The binder, a nanobody, covers a patch of strands and neighboring loops and helices on the UPF0102 protein CLDAP_39830 from Chloroflexota. This surface mixes nonpolar side chains with charged ones and exposed backbone. All structures here are models, and the effects on binding are computed estimates that no experiment has tested.

Target sequence: MKTQDSRKQLGRAGEEMAVRALQEAGLTIVTRNWRCQAGEVDIVAQECAPDFVHGGAIRTWLVFVEVRTRRGFAYGAALESITPRKAAKMREVAHHYVQALGWNGPWRIDVVGIQMDVQGRLLSIEHIRHAVGDE

Starting nanobody: DVQLVESGGGLVQAGGSLGLSCAASGTSFNLDLMGWYRQAPGKQREMVATSARRGRTFYADSAKGRFTISRDNAKNTVYLQMNSLKPEDTAVYYCNYIEPLLLGPPEEYWGQGTQVTVSS

This is the structural model for those sequences.
Amino acid sequence: MKTQDSRKQLGRAGEEMAVRALQEAGLTIVTRNWRCQAGEVDIVAQECAPDFVHGGAIRTWLVFVEVRTRRGFAYGAALESITPRKAAKMREVAHHYVQALGWNGPWRIDVVGIQMDVQGRLLSIEHIRHAVGDE
Amino acid sequence: DVQLVESGGGLVQAGGSLGLSCAASGTSFNLDLMGWYRQAPGKQREMVATSARRGRTFYADSAKGRFTISRDNAKNTVYLQMNSLKPEDTAVYYCNYIEPLLLGPPEEYWGQGTQVTVSS
Repeated sequence: MKTQDSRKQLGRAGEEMAVRALQEAGLTIVTRNWRCQAGEVDIVAQECAPDFVHGGAIRTWLVFVEVRTRRGFAYGAALESITPRKAAKMREVAHHYVQALGWNGPWRIDVVGIQMDVQGRLLSIEHIRHAVGDE
Repeated sequence: DVQLVESGGGLVQAGGSLGLSCAASGTSFNLDLMGWYRQAPGKQREMVATSARRGRTFYADSAKGRFTISRDNAKNTVYLQMNSLKPEDTAVYYCNYIEPLLLGPPEEYWGQGTQVTVSS
């Protein structure tokens, strides 16, 4: 019971840190913990950035963010590779949101990795844009 | 209102260099994305380089290695240093900045443009 509560508290702390990092990087938070029949996405945000498929025009990107949080150094970094199955799930959830919103603009999936020490103090935050490719 | 003041265009021989600058003035906006675009005769306007206030930069493939965007945030000014110029770099160069809108196309503000002509 206490271990499960600690994991939930770790996840909440990591998500809050990710929100602040995204906002400091200039992204706007649209919604959090959005669910559909295909799964859940931690954060939906937006960012103005070039769209190189369209000649570098600055567009509003819809950004789906997976937050990954690790405490301590017992296992690899928070930004370990995304499995093909997880990537496919993330794309499926994003497609549901894009369709539900009627979004006609560009969109992408990012990962935010949060590393904490054993006391829960922040060691690093890394934001990987376009972390999941098409397909 | 925010106004963009461009300078630095002109005629230069191929292989030469030219520096452009663009200062934003007016009311207090948070000017995050500023950049340079160009339009050659008969072609669509295309991005050359874009700079975010927090240090991110973006370059078109045609500009990488030859052009450098930089900014002075205290002066709300963006610069484009163009080296190893080629005749195909001949265009009107426009400065812009972007104001975000929630879940919609951003608002774009443009300068009047400055001509860069590269002779062979």

Numbering is sequential along each chain rather than by an antibody scheme. Each mutant is built on and compared with the incumbent, the best design so far. Residues belong to the binder unless marked as the target's.

## Mutant 1: Leu33Tyr + Tyr59Phe + Pro100Ser + Gly104Gln

Leu33 in CDR1 and Pro100 in CDR3 both rest against target Cys48. Tyr59 in CDR2 grazes target Phe52, and the backbone of Gly104 in CDR3 hydrogen-bonds to target Thr60.

The mutant ranks far lower, and the starting design stays. No reliable complex emerges. Disturbed packing around target Cys48 is one possible cause, but the four mutations cannot be judged separately.

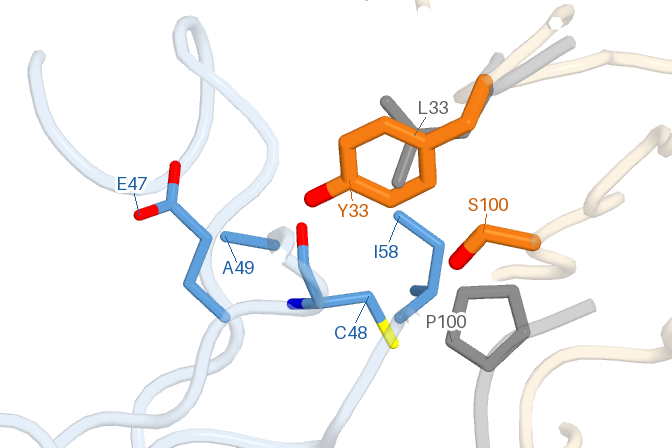
Leu33Tyr and Pro100Ser overlaid on the incumbent's pose near target Cys48 and Ile58, with old side chains gray, new ones orange and target residues blue. Here and below, any dashes link polar atoms that lie close in one sampled model; only those that persist from model to model count as bonds in the text.

## Mutant 2: Phe58Ser

Phe58 in CDR2 lies against target Pro50.

Predicted binding is much weaker with serine, so the mutation is dropped. The binder's placement becomes uncertain. Aromatic rings pair well with proline, and a small polar side chain probably cannot replace that contact.

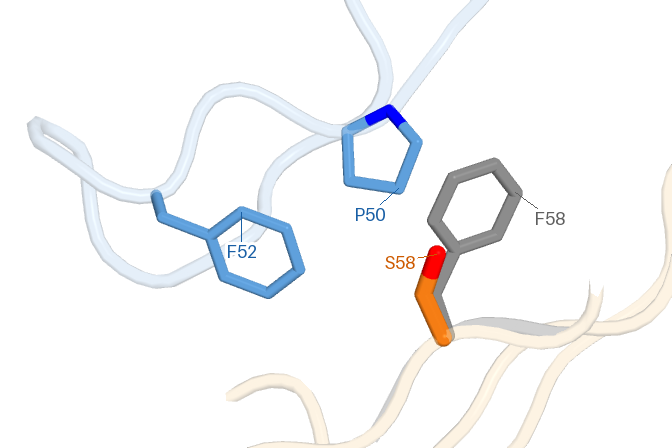
Phe58Ser overlaid on the incumbent's pose beside target Pro50 and Phe52.

## Mutant 3: Leu102Phe

Leu102 in CDR3 only brushes target Thr28 and Gln46.

This mutant is a better predicted binder and becomes the incumbent. Phe102 settles onto target Thr28 and Val30, suggesting that its broader ring covers strand surface that leucine scarcely reaches.

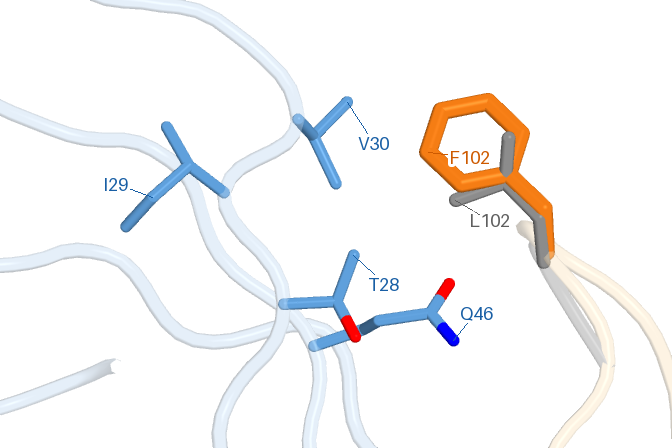
Leu102Phe with target Thr28, Ile29, Val30 and Gln46.

## Mutant 4: Gly104Asp

Gly104 has no side chain and meets target Thr60 through a backbone hydrogen bond.

Aspartate is expected to reduce affinity sharply and is not kept. There is no dependable model to inspect, but a short, charged side chain may be costly here, since carboxylates resist losing their surrounding water.

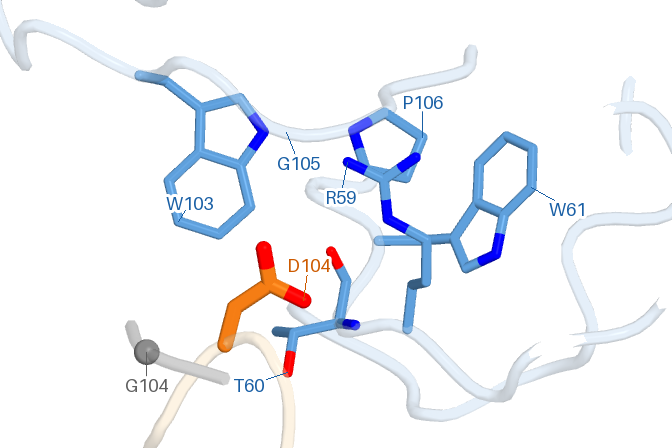
Gly104Asp overlaid on the incumbent's pose near target Arg59, Thr60 and Trp103.

## Mutant 5: Glu108His

Glu108, late in CDR3, makes glancing contact with target Ile58.

The mutant ranks higher, and His108 joins Phe102 in the incumbent. Histidine touches target Ile58 just as lightly, while framework residues Tyr37 and Met47 lose a hydrogen bond and a packing contact, respectively, with target Gly56. These contacts do not explain the gain.

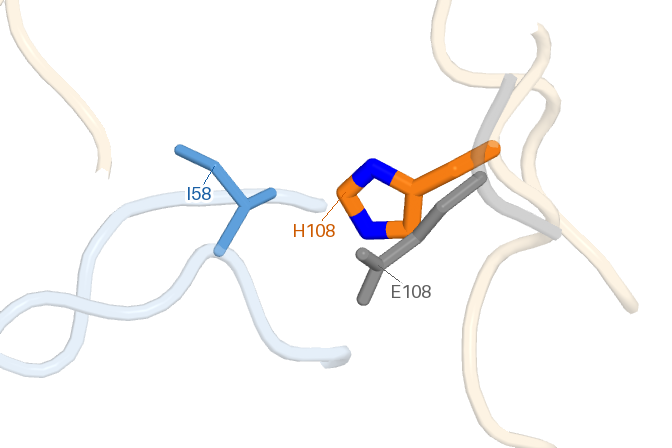
Glu108His beside target Ile58.

## Mutant 6: Thr50Phe + Arg56Asp + Leu101His + Gly104Asn

In CDR2, Thr50 skims target Ile58, while Arg56 forms a salt bridge with target Glu47 and leans on the like-charged target Arg129. In CDR3, the backbones of Leu101 and Gly104 bond to target Gln46 and Thr60, respectively.

The result is a much poorer predicted binder, and the incumbent holds. Both backbone bonds survive and Phe50 packs against target Ile58, but Asp56 has no stable partner and Pro100 leaves target Cys48. Reversing the charge near target Glu47 may contribute, though that change is not isolated.

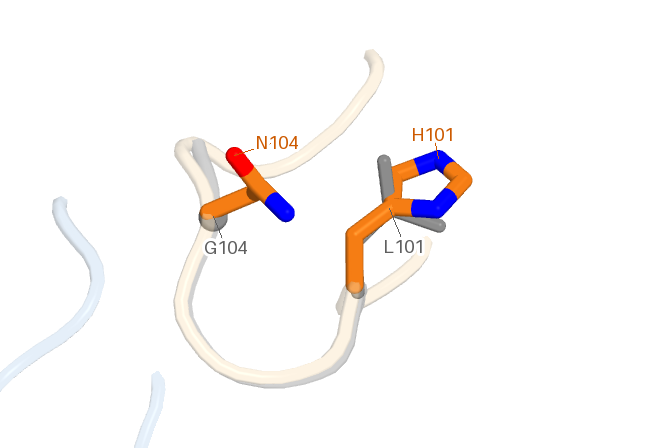
Close-up of Leu101His and Gly104Asn.

## Mutant 7: Ile98Val

Ile98 in CDR3 sits against target Ile58.

Predicted binding is essentially unchanged, so isoleucine stays. Val98 keeps the contact, and Pro106 and His108 also close in on target Ile58, perhaps making up for the missing carbon.

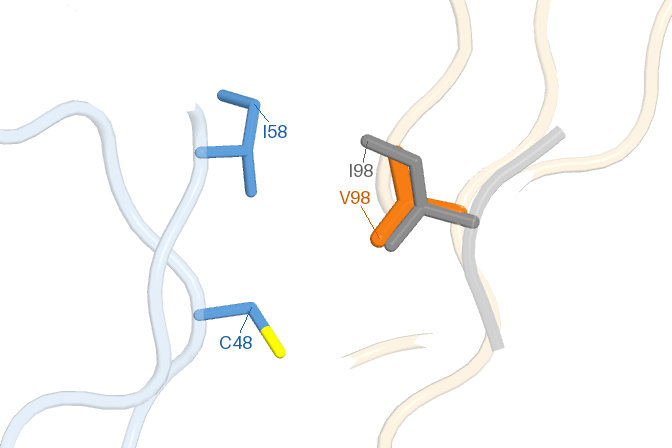
Ile98Val with target Cys48 and Ile58.

## Mutant 8: Arg56Asn + Phe58Leu + Leu101Phe + Leu103Met

Arg56 pairs with target Glu47, and Phe58 covers target Pro50. Leu101 and Leu103 both make backbone bonds to target Gln46, and the Leu103 side chain nestles among the target's Val30, Leu101 and Trp103.

Together these mutations are predicted to weaken binding greatly and are discarded. The complex cannot be modeled with confidence. Altering a salt bridge and two nonpolar contacts at once leaves several plausible causes.

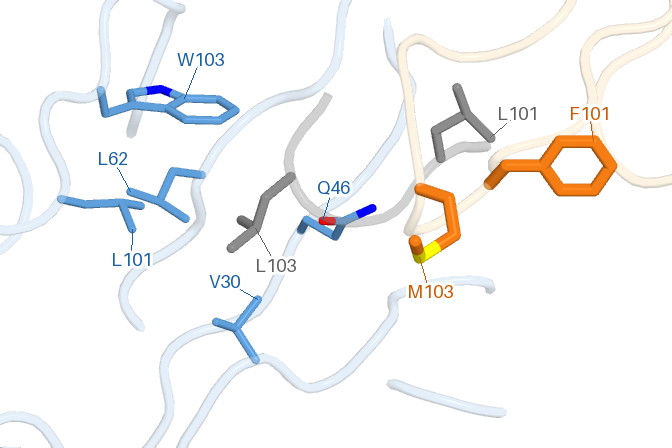
Leu103Met and Leu101Phe overlaid on the incumbent's pose near the target's Val30, Gln46, Leu101 and Trp103.

## Mutant 9: Asp32Thr + Thr50Ile + Arg56Trp + Pro106Tyr

Asp32 in CDR1 and Thr50 lightly touch target Gly26 and Ile58, respectively. Arg56 bridges to target Glu47, and Pro106 in CDR3 fits against target Cys48 and Arg59.

This combination ranks far lower and is set aside, with no trustworthy binding geometry. Bulky rings at positions 56 and 106 might crowd the interface, although neither can be singled out.

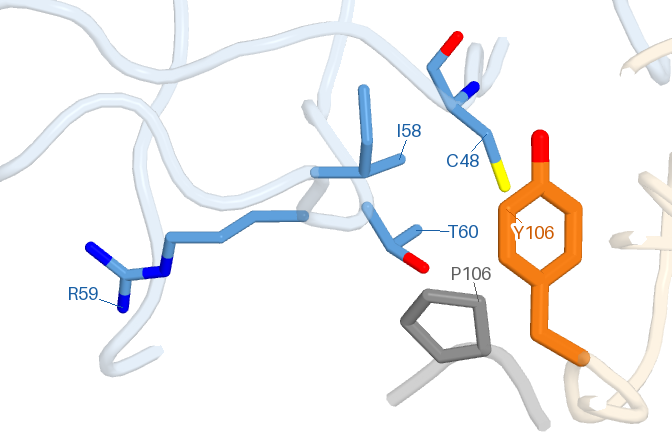
Pro106Tyr overlaid on the incumbent's pose near target Cys48, Ile58, Arg59 and Thr60.

## Mutant 10: Asp32Lys + Leu33His + Phe58Tyr + Phe102Met

Asp32 grazes target Gly26. The others make firmer contacts: Leu33 with target Cys48, Phe58 with target Pro50, and Phe102 with target Thr28 and Val30.

Predicted binding is far weaker, leaving the incumbent in place. His33 and Tyr58 retain their partners and Thr50 gains packing with target Ile58, but Lys32 finds no lasting contact and Met102 only skims the surface. Arg54 in CDR2 loses its hydrogen bond to the backbone of target Glu24, and Arg56 its salt bridge. Losing the ring at 102 probably contributes, given mutant 3.

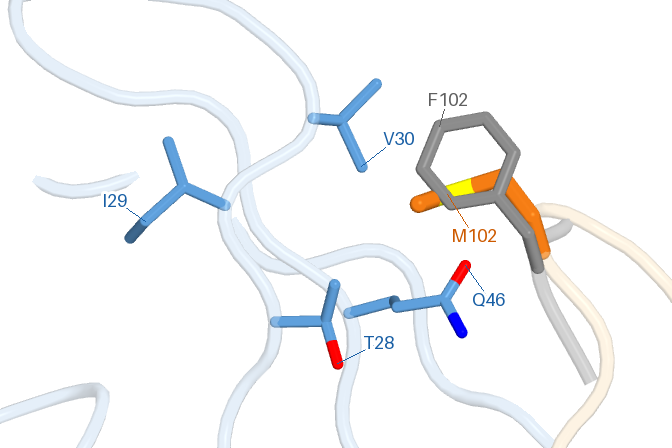
Phe102Met with target Thr28, Ile29, Val30 and Gln46.

## Mutant 11: Gly104Leu

Gly104, bonded through its backbone to target Thr60, now receives a large nonpolar side chain.

The mutant ranks about level with the incumbent, which keeps glycine. Leu104 preserves the backbone bond. Since leucine fits, aspartate's penalty more likely reflects charge or polarity than size.

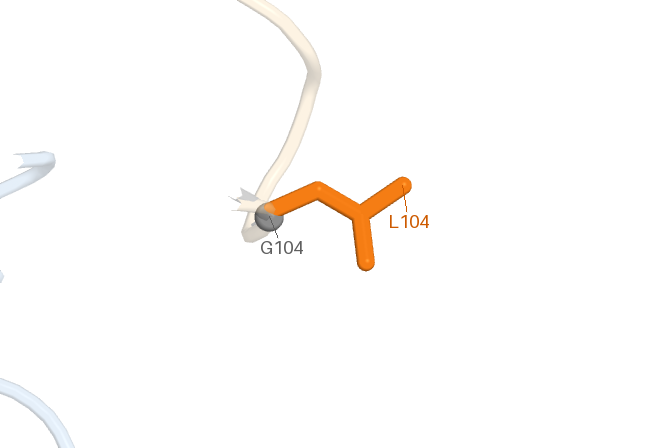
Close-up of Gly104Leu.

## Mutant 12: Leu103Val

Leu103 contacts the hydrophobic cluster of the target's Val30, Leu101 and Trp103, while its backbone bonds to target Gln46.

Valine makes a much poorer predicted binder and is rejected. No convincing pose remains. Being shorter and branched nearer the backbone, valine probably cannot reach as far into the cluster, so hydrophobicity alone seems insufficient.

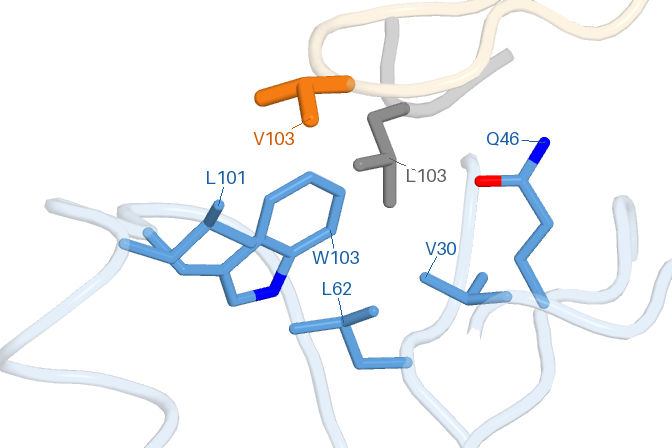
Leu103Val with the target's Val30, Gln46, Leu62, Leu101 and Trp103.

## Mutant 13: Arg56Gly + Phe58Tyr + Leu103Thr + Gly104Leu

In order, the original residues engage the target's Glu47 and Arg129, its Pro50, its hydrophobic cluster and its Thr60.

The set is expected to reduce affinity severely and is not carried forward. Its bound arrangement is unresolved. Threonine has valine's shape with added polarity, making position 103 a likely contributor, though losing Arg56 may also matter.

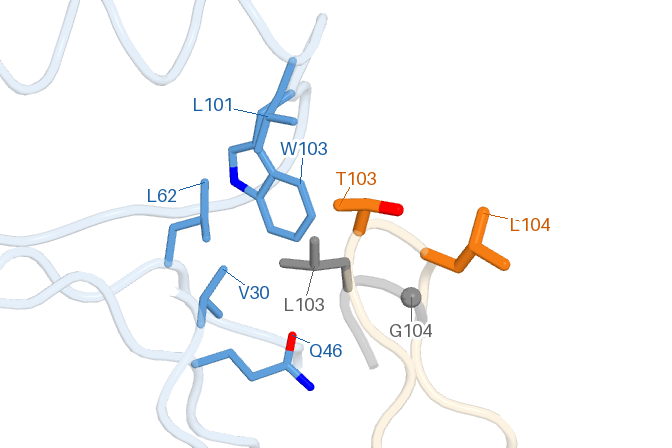
Leu103Thr and Gly104Leu with the target's Val30, Gln46, Leu101 and Trp103.

## Mutant 14: Glu107Asp

Glu107 in CDR3 has no persistent contact with the target.

Shortening it leaves predicted binding about the same, and glutamate stays. Asp107 also lacks a partner, consistent with a side chain that contributes little to the interface.

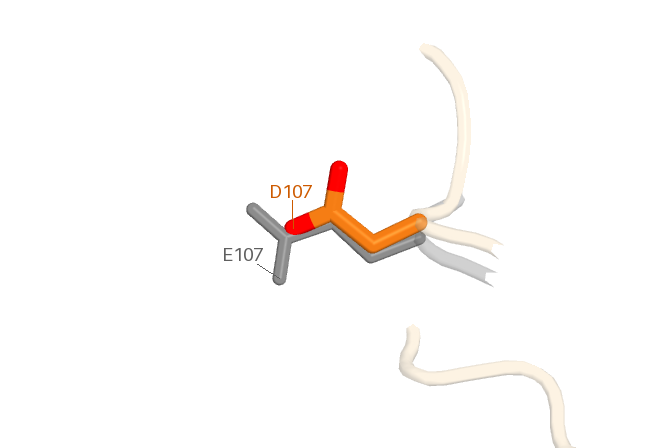
Close-up of Glu107Asp.

## Mutant 15: Leu31Gly + Arg54Ala + Phe58Tyr + Leu101Arg

Leu31 in CDR1 has no regular target partner. Arg54 hydrogen-bonds to the backbone of target Glu24, Phe58 covers target Pro50, and the Leu101 backbone bonds to target Gln46.

Predicted binding is stronger, and all four mutations enter the incumbent. Tyr58 and Arg101 preserve the old contacts, Gly31 remains unengaged, and Ala54 just brushes target Glu24 and Ala25. Leu33 and Pro106 gain packing against target Ile58, while Arg56 loses its salt bridge and Pro100 leaves target Cys48. A closer fit around target Ile58 may outweigh those losses, but no single mutation can take the credit.

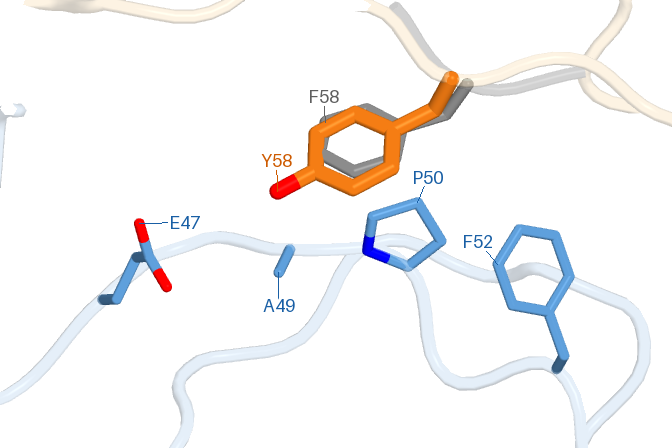
Phe58Tyr with target Glu47, Ala49, Pro50 and Phe52.

## What the target favors

The best design carries Leu31Gly + Arg54Ala + Phe58Tyr + Leu101Arg + Leu102Phe + Glu108His. It ranks far higher than the start, and its interface is modeled with confidence.

Final sequence: DVQLVESGGGLVQAGGSLGLSCAASGTSFNGDLMGWYRQAPGKQREMVATSARAGRTYYADSAKGRFTISRDNAKNTVYLQMNSLKPEDTAVYYCNYIEPRFLGPPEHYWGQGTQVTVSS

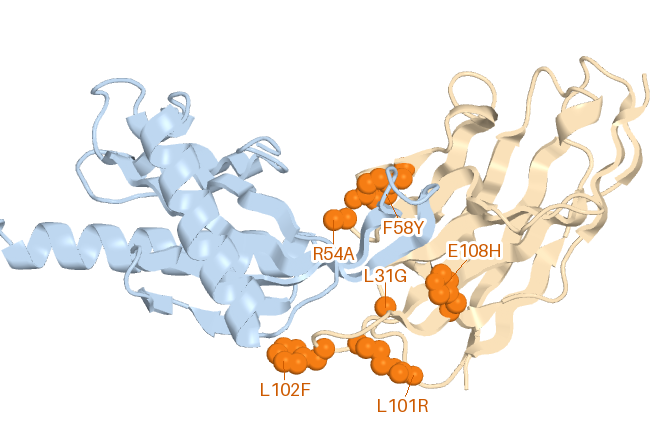
The final complex, with the target pale blue, the binder pale orange and side chains that differ from the start as orange spheres.

The predictions favor a CDR3 that combines nonpolar packing with backbone hydrogen bonds. That means phenylalanine at 102 over target Thr28 and Val30, leucine at 103 in the hydrophobic cluster, and backbone bonds from 101 and 103 to target Gln46 and from 104 to target Thr60. Side chains are freer at 101 (leucine or arginine) and 104 (glycine or leucine).

They also favor an aromatic ring at 58 against target Pro50, with Met47 covering target Pro50 and Phe52. Nonpolar Leu33, Pro106 and isoleucine or valine at 98 gather around target Cys48 and Ile58. Histidine is preferred to glutamate at 108 for unclear reasons, and the best design does without the Arg56 salt bridge.

The clearest changes to avoid are serine at 58, valine at 103 and aspartate at 104, each of which alone is predicted to weaken binding greatly.